The target here is deoxyribose-phosphate aldolase from a Verrucomicrobiota bacterium, an enzyme that splits a phosphorylated deoxyribose sugar into two smaller pieces. The sequence used may be only one domain of it. The binder is a 64-residue minibinder, and the two chains started out like this:

Target sequence: MPYTPEAPLGSYIDHTNLRPNATAGDIEKLCTEAIEHQLFAVCLNGCWVQHAWNHLADTDISIATVVGFPLGASDSDSKRYETEVAVDNGANEIDMVMNLGGFIEGDHRYIVREIRDIIEGARRWAGESIIETGYFSDEQIVTA

Starting binder sequence: SYRAQIRARREELVEMFGGITPADVDDAARSAEAYRSSPDILRVVLVLRSPRVEYDLILRLPVQ

Every structure and every binding outcome below was computed; nothing was measured in a lab.

The site has three parts. Near the start of the target is a mostly greasy stretch: Tyr3, Pro5, Ala7, Pro8 and Leu9. Next comes a strand, Ile13 to Thr16, whose backbone can pair with a partner strand. Close by is an acidic patch made of the target's Asp14, Glu93 and Asp95. In the starting model, the binder's first helix lay against the greasy stretch, its third strand paired with the target's strand, and its Arg43 and Arg60 faced the acids. In each round, substitutions were made to the best design so far, which I'll call the working design.

### Round 1: Glu12→Asp

The substitution was Glu12→Asp in the binder's first helix, and the variant is predicted to bind far more weakly. The working design stayed as it was. Glu12 had rested against the target's Leu9. With Asp12, the model no longer placed the binder reliably, so no new contact can be read. Asp carries the same charge on a shorter side chain, so lost reach is the likely problem.

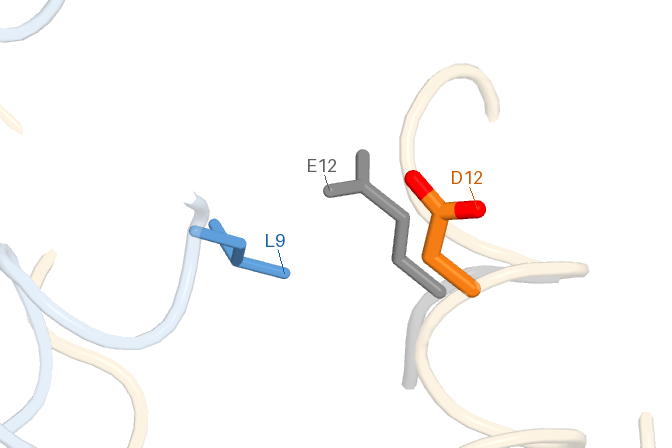
Close-up of Glu12→Asp, with the variant laid onto the earlier design's pose: old side chain gray, new one orange, and the target's Leu9 blue. Throughout, dashed lines are the polar contacts of just the one model drawn; some don't hold up in repeat predictions, and the text doesn't count them.

### Round 2: Tyr35→Val

Tyr35→Val, in the binder's first strand, came out about level with the working design, which was kept. Tyr35 had been packed against the target's Phe136, whereas Val35 sat against the target's Gln140 instead. One modest contact replaced another, which may be why the prediction hardly moved.

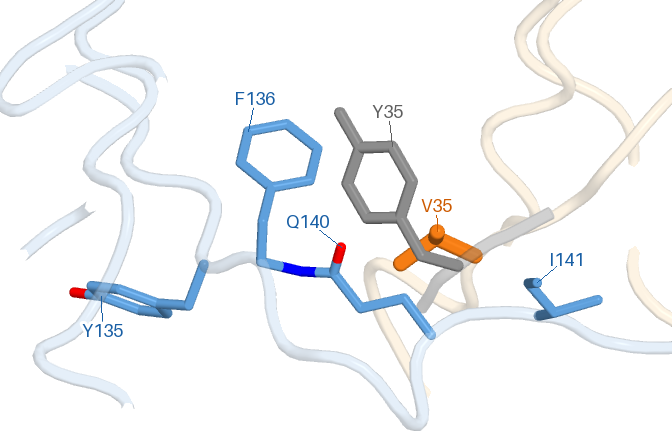
Close-up of Tyr35→Val with the target's Tyr135, Phe136, Gln140 and Ile141.

### Round 3: Arg43→Ile and Ile58→Gly

This round paired Arg43→Ile in the second strand with Ile58→Gly in the third, and computed binding went down sharply. Neither was carried forward. Arg43 had formed salt bridges with the target's Glu93 and Asp95; Ile43 has no charge and only brushed the target's Asp14. Gly58 kept the backbone pairing with Asp14 but lost the side-chain packing there. The binder's Arg60 picked up packing on the target's Tyr12, which evidently didn't compensate. The two substitutions came together, so the drop can't be divided between them.

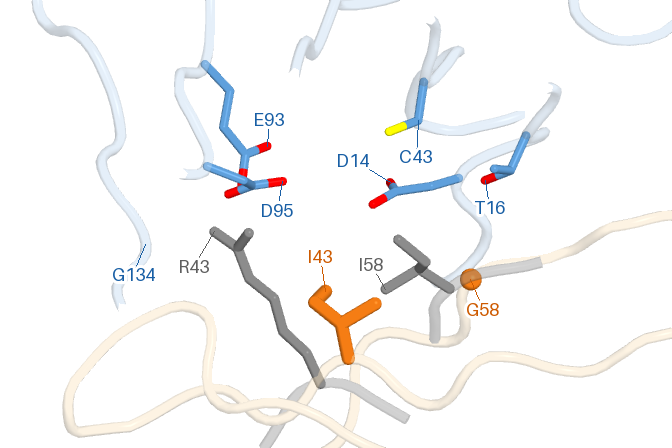
Close-up of Arg43→Ile and Ile58→Gly with the target's Asp14, Thr16, Cys43, Glu93, Asp95 and Gly134.

### Round 4: Arg10→Ala and Leu42→Gly

With Arg10→Ala in the first helix and Leu42→Gly in the second strand, the design is predicted to bind far more weakly, and the working design stood. Neither original residue had a steady contact with the target, so the interface doesn't explain the loss. The binder's placement also became unreliable in the model. Both substitutions remove a lot of side chain, and that may have unsettled the binder itself, but this is a guess.

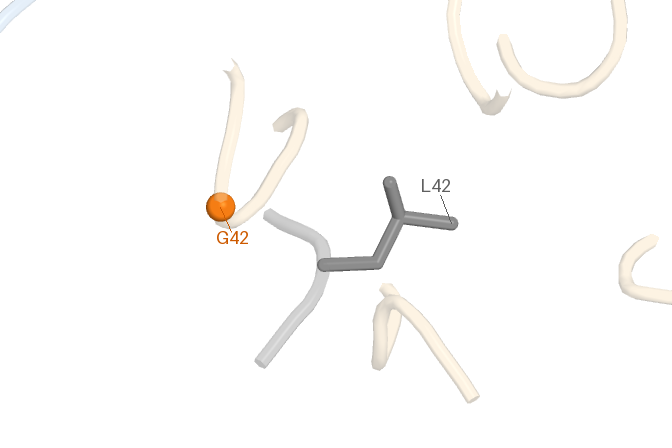
Close-up of Leu42→Gly, with the variant laid onto the earlier design's pose; no target residue is close enough to be drawn.

### Round 5: Arg43→Tyr

Arg43→Tyr, tried alone, came out behind in the prediction, so Arg43 stayed. The salt bridges to the target's Glu93 and Asp95 were gone, and Tyr43 made only a glancing contact with Glu93. Tyr is large and can be polar, but it has no positive charge to offer two acids, which probably accounts for the loss.

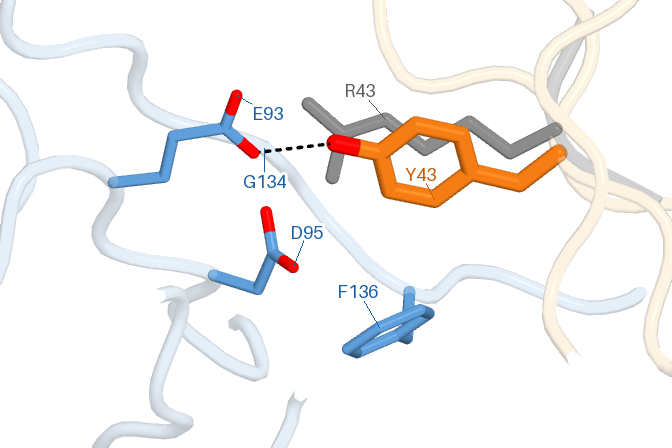
Close-up of Arg43→Tyr with the target's Glu93, Asp95, Gly134 and Phe136.

### Round 6: Arg43→Phe

The substitution Arg43→Phe is also predicted to bind more weakly, and it was dropped. Phe43 lost both salt bridges and just grazed the target's Asp95. The binder's Arg60 gained packing on the target's Tyr12, as it had in round 3, again without rescuing the result. An uncharged ring beside acidic residues is a poor swap for Arg, so the same inference holds as for Tyr.

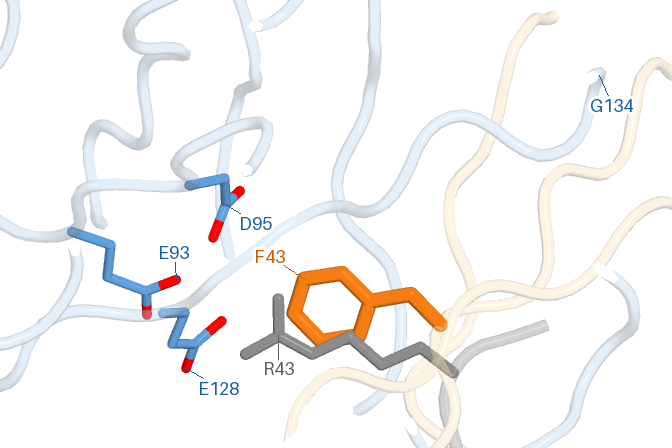
Close-up of Arg43→Phe with the target's Glu93, Asp95, Glu128 and Gly134.

### Round 7: Phe17→Asn

For Phe17→Asn, in the loop after the first helix, computed binding went down by a large margin, and Phe17 was retained. Phe17 had packed on the target's Ile13. Asn17 left the model without a dependable placement, so its contacts can't be read. Ile13 is greasy, and a small polar side chain is likely a bad match for it.

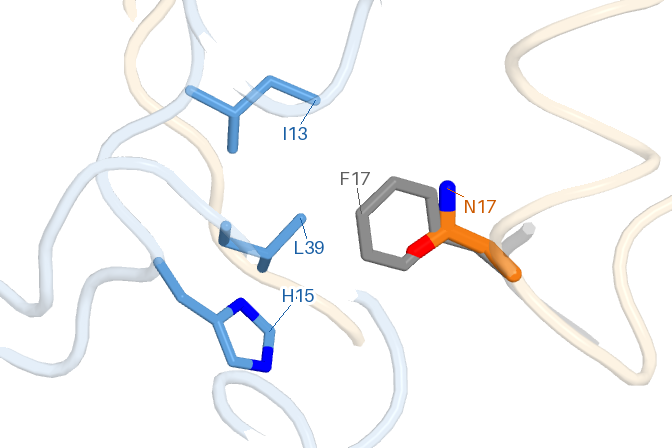
Close-up of Phe17→Asn with the target's Ile13, His15 and Leu39.

### Round 8: Tyr35→Arg and Asp56→Asn

Tyr35→Arg in the first strand and Asp56→Asn in the third came out ahead in the prediction, and together they became the new working design. Arg35 gave up Tyr35's packing on the target's Phe136 for light touches on Tyr135, Phe136, Ser137 and Gln140. Asn56 kept the contacts Asp56 had made: backbone pairing with the target's Thr16 and packing on it. One substitution adds a positive charge and the other removes a negative one, which may suit a site with several acids. The round doesn't show which mattered more.

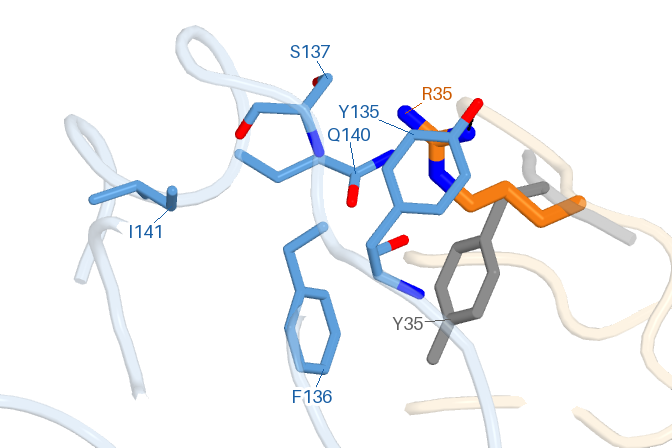
Close-up of Tyr35→Arg with the target's Tyr135, Phe136, Ser137, Gln140 and Ile141.

### Round 9: Arg9→Tyr and Leu13→Ile

Arg9→Tyr and Leu13→Ile, both in the first helix, left the predicted binding about where it was, and the working design didn't change. Arg9's side chain had hydrogen-bonded to the backbone of the target's Ala7 while packing on Leu9. Tyr9 kept only the packing, and Ile13 touched Leu9 more lightly than Leu13 had. Both newcomers can still sit against a greasy surface, which may be why so little was lost.

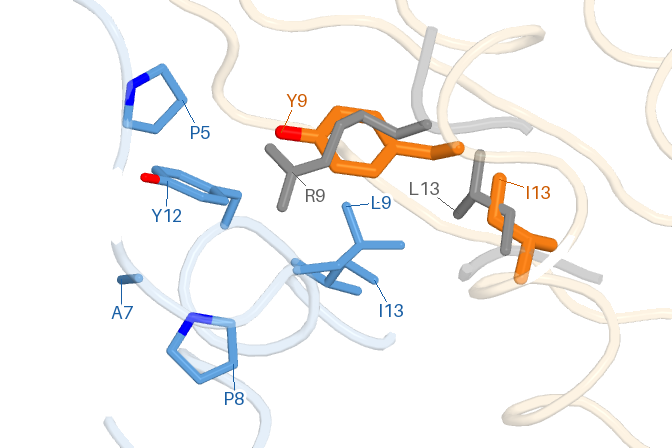
Close-up of Arg9→Tyr and Leu13→Ile with the target's Pro5, Ala7, Pro8, Leu9, Tyr12 and Ile13.

### Round 10: Arg30→Asp and Val63→Pro

The pair Arg30→Asp, in the second helix, and Val63→Pro, in the loop near the end of the chain, is predicted to bind more tightly, and both were carried forward. None of the residues involved, old or new, had a steady contact with the target. The contacts therefore don't explain the gain, and it can't be assigned to either substitution.

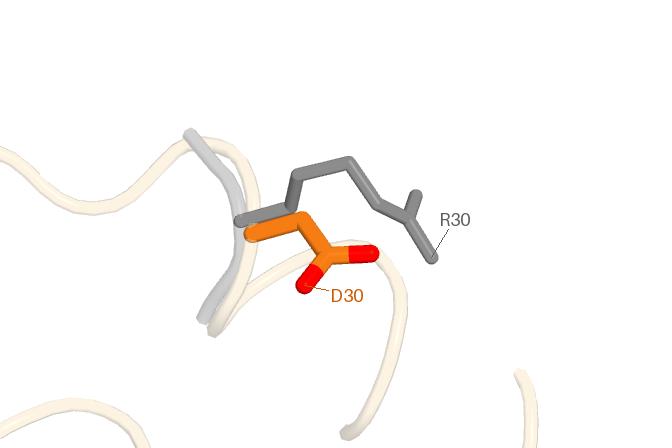
Close-up of Arg30→Asp; no target residue is close enough to be drawn.

### Round 11: Gln5→Met

With Gln5→Met at the start of the first helix, computed binding went up, and Met5 joined the working design. Met5 touched the target's Tyr3 as lightly as Gln5 had, though a nonpolar side chain probably suits that aromatic neighbor better. Other changes appeared further along the helix: the side chain of Arg9 now hydrogen-bonded to the backbone of the target's Pro5, and that of Glu12 to the backbone of Leu9.

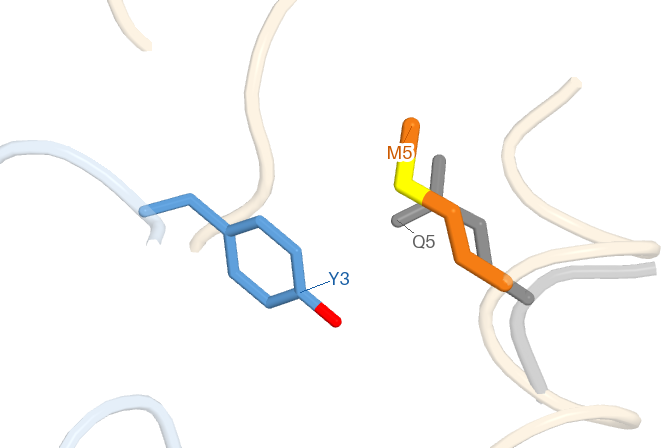
Close-up of Gln5→Met with the target's Tyr3.

### Round 12: Leu61→Ile

Leu61→Ile, at the end of the third strand, is predicted to bind more weakly, so Leu61 stayed. Leu61 had packed on the target's Tyr3, and Ile61 made no steady contact at all. The two side chains are equally greasy, so shape is the likelier issue. The hydrogen bond from Glu12 to the backbone of the target's Leu9 also disappeared.

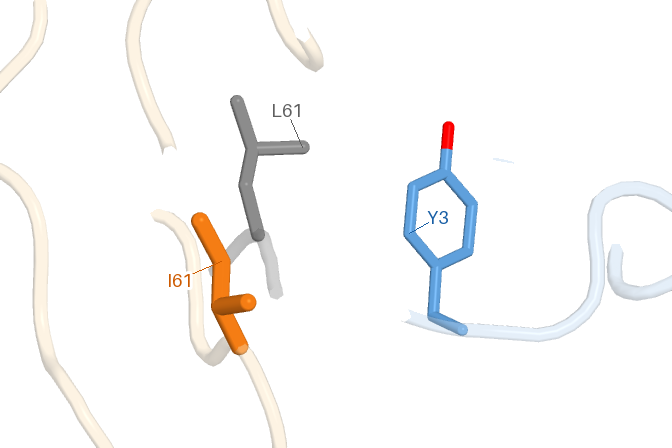
Close-up of Leu61→Ile with the target's Tyr3.

### Round 13: Ile41→Thr

The substitution Ile41→Thr, in the second strand, made next to no difference to the prediction and wasn't kept. Neither residue had a steady contact with the target. Elsewhere, the binder's Met5, Phe17 and Arg60 gained packing on the target's Pro5, Leu39 and Asp14, while Arg9 lost a hydrogen bond to Tyr3 and Met16 lost its packing on Leu9. Those gains and losses may roughly cancel.

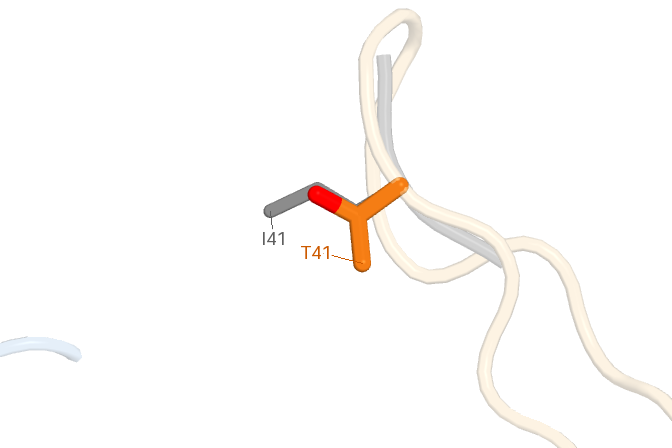
Close-up of Ile41→Thr; no target residue is close enough to be drawn.

### Round 14: Arg9→Leu and Asn56→Trp

Arg9→Leu in the first helix, made together with Asn56→Trp in the third strand, came out behind in the prediction, and the working design was left alone. Arg9 had hydrogen-bonded to the target's Tyr3 and to the backbone of Pro5 and Ala7, besides packing on Leu9. Leu9 of the binder could only pack, on the target's Tyr3 and Leu9. Trp56 kept Asn56's contacts with the target's Thr16. Glu12 lost its contacts with the target's Leu9, while new ones formed elsewhere, including a salt bridge from the binder's Glu54 to the target's Arg19. Losing Arg9's polar contacts is a reasonable suspect, but Trp56 can't be cleared.

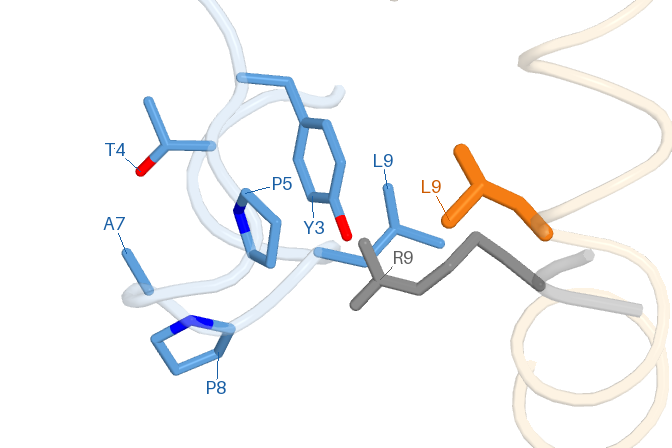
Close-up of Arg9→Leu with the target's Tyr3, Thr4, Pro5, Ala7, Pro8 and Leu9.

### Round 15: Arg35→Pro and Ile58→Ala

For Arg35→Pro in the first strand and Ile58→Ala in the third, computed binding went down, and neither was adopted. Pro35 lost Arg35's light touches on the target's Gly134 and Phe136. Ala58 kept both the backbone pairing with the target's Asp14 and some packing on it, with a smaller side chain. The binder's Ser37 gained backbone pairing with the target's Tyr135, and Arg60 gained packing on Asp14, yet the total still fell. Less side chain at both positions may be the reason, though their shares are unknown.

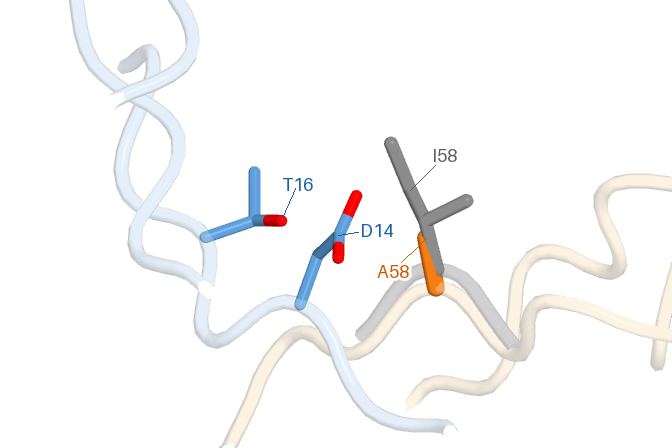
Close-up of Ile58→Ala with the target's Asp14 and Thr16.

### Round 16: Tyr55→Gln

Tyr55→Gln, in the third strand, is predicted to bind far more weakly, and Tyr55 was kept. The contacts alone would suggest the opposite. Tyr55 had only lightly touched the target's His15, Lys29 and Glu33, while Gln55 packed on His15 and hydrogen-bonded both to it and to the backbone of Thr16. Arg9's hydrogen bond to the target's Tyr3 was lost, which seems too little to account for so large a drop. The loss of a broad aromatic side chain may matter, but the contacts don't settle it.

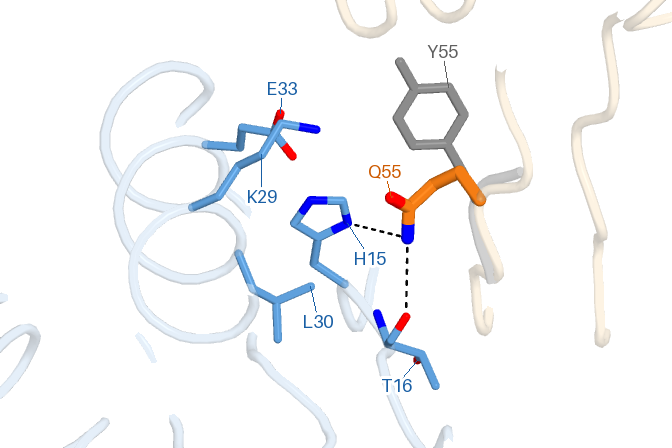
Close-up of Tyr55→Gln with the target's His15, Thr16, Lys29, Leu30 and Glu33.

### Round 17: Arg35→Phe and Leu42→Glu

Arg35→Phe in the first strand and Leu42→Glu in the second came out behind in the prediction, so the working design held. Phe35 actually packed on the target's Phe136, more firmly than Arg35 had touched it. Position 42 had no steady target contact before or after. Glu12 again lost its hydrogen bond to the backbone of the target's Leu9. Swapping a positive charge for none at 35, and adding a negative one at 42, may both sit badly near an acidic patch, but the pair can't be separated.

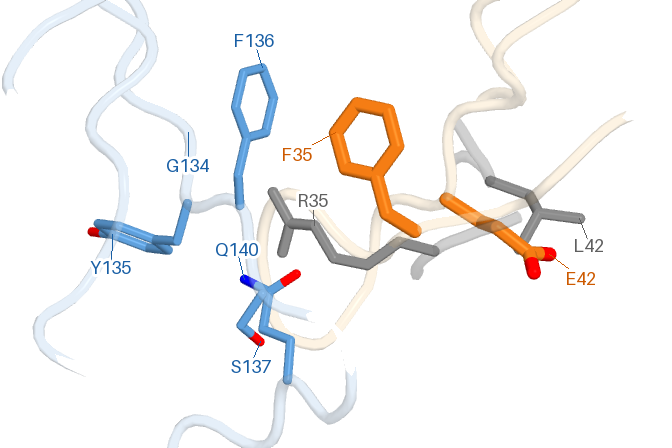
Close-up of Arg35→Phe and Leu42→Glu with the target's Gly134, Tyr135, Phe136, Ser137 and Gln140.

### Round 18: Arg9→Asn and Leu13→Lys

With Arg9→Asn and Leu13→Lys, both in the first helix, the design is predicted to bind far more weakly, and neither was taken up. Arg9 had supplied the hydrogen bonds to the target's Tyr3, Pro5 and Ala7 as well as packing on Leu9, where Leu13 packed too. Afterward the model gave no dependable placement for the binder. A shorter polar residue and a charged one probably suit that greasy surface poorly, though the blame can't be split.

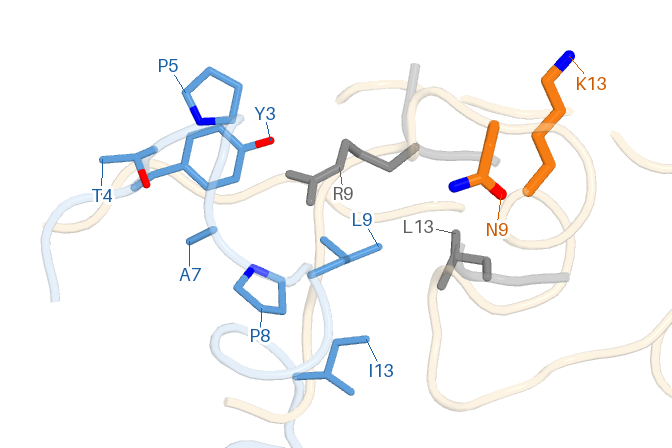
Close-up of Arg9→Asn and Leu13→Lys, with the variant laid onto the earlier design's pose, and the target's Tyr3, Thr4, Pro5, Ala7, Pro8, Leu9 and Ile13.

### The best design overall

The best design was the one reached in round 11. It differs from the start by Gln5→Met, Arg30→Asp, Tyr35→Arg, Asp56→Asn and Val63→Pro, and it is predicted to bind far more tightly than the starting design.

Final binder sequence: SYRAMIRARREELVEMFGGITPADVDDAADSAEARRSSPDILRVVLVLRSPRVEYNLILRLPPQ

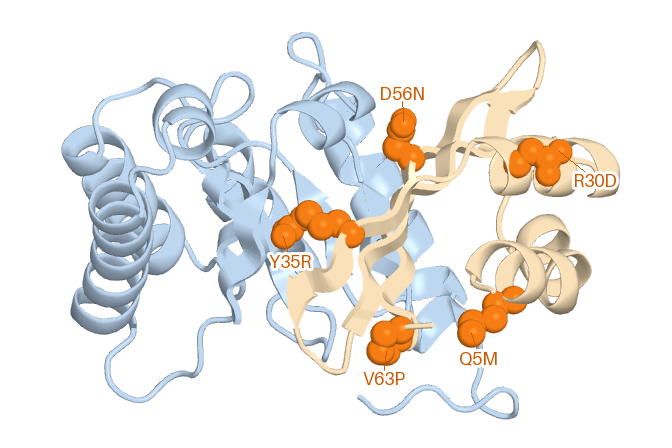
The whole final complex, with the target pale blue, the binder pale orange, and the side chains that differ from the start shown as orange spheres.

### What this target wants from a binder

The predictions favor a first helix that is greasy where it meets the target's Leu9 and also carries well-placed polar groups. Glu12 looks sensitive to length, since Asp did much worse. At position 9, Arg both packs and hydrogen-bonds; Tyr was tolerated alongside Ile13, while Leu and Asn appeared only in weaker pairs. Position 13 seems to want a greasy residue, with Lys a doubtful choice. Met5 was favored over Gln near the target's Tyr3, and Phe17 over Asn beside Ile13.

On the strands, position 43 wants a positive charge facing the target's Glu93 and Asp95. Tyr and Phe each lost ground there on their own, and Ile did so in a pair. Arg60 faces the same acids but was never varied. Leu61 was favored over Ile against the target's Tyr3, and Tyr55 strongly over Gln, for reasons the contacts don't show. At 58, the backbone pairing survived Gly and Ala, yet both came in losing pairs, so keeping Ile is the cautious choice.

The rest is less certain. Arg35 and Asn56 won together, and later changes at either position lost, but always alongside another substitution. Asp30 and Pro63 helped as a pair without touching the target, and Leu42→Gly and Leu42→Glu were both in losing pairs although Leu42 makes no steady contact either. Residues away from the interface can evidently matter to the prediction. What to avoid, then, is trading away charge at 43, shortening Glu12, putting a small polar residue at 17, or judging a substitution by its new contacts alone: Gln55 gained several and still fell far behind.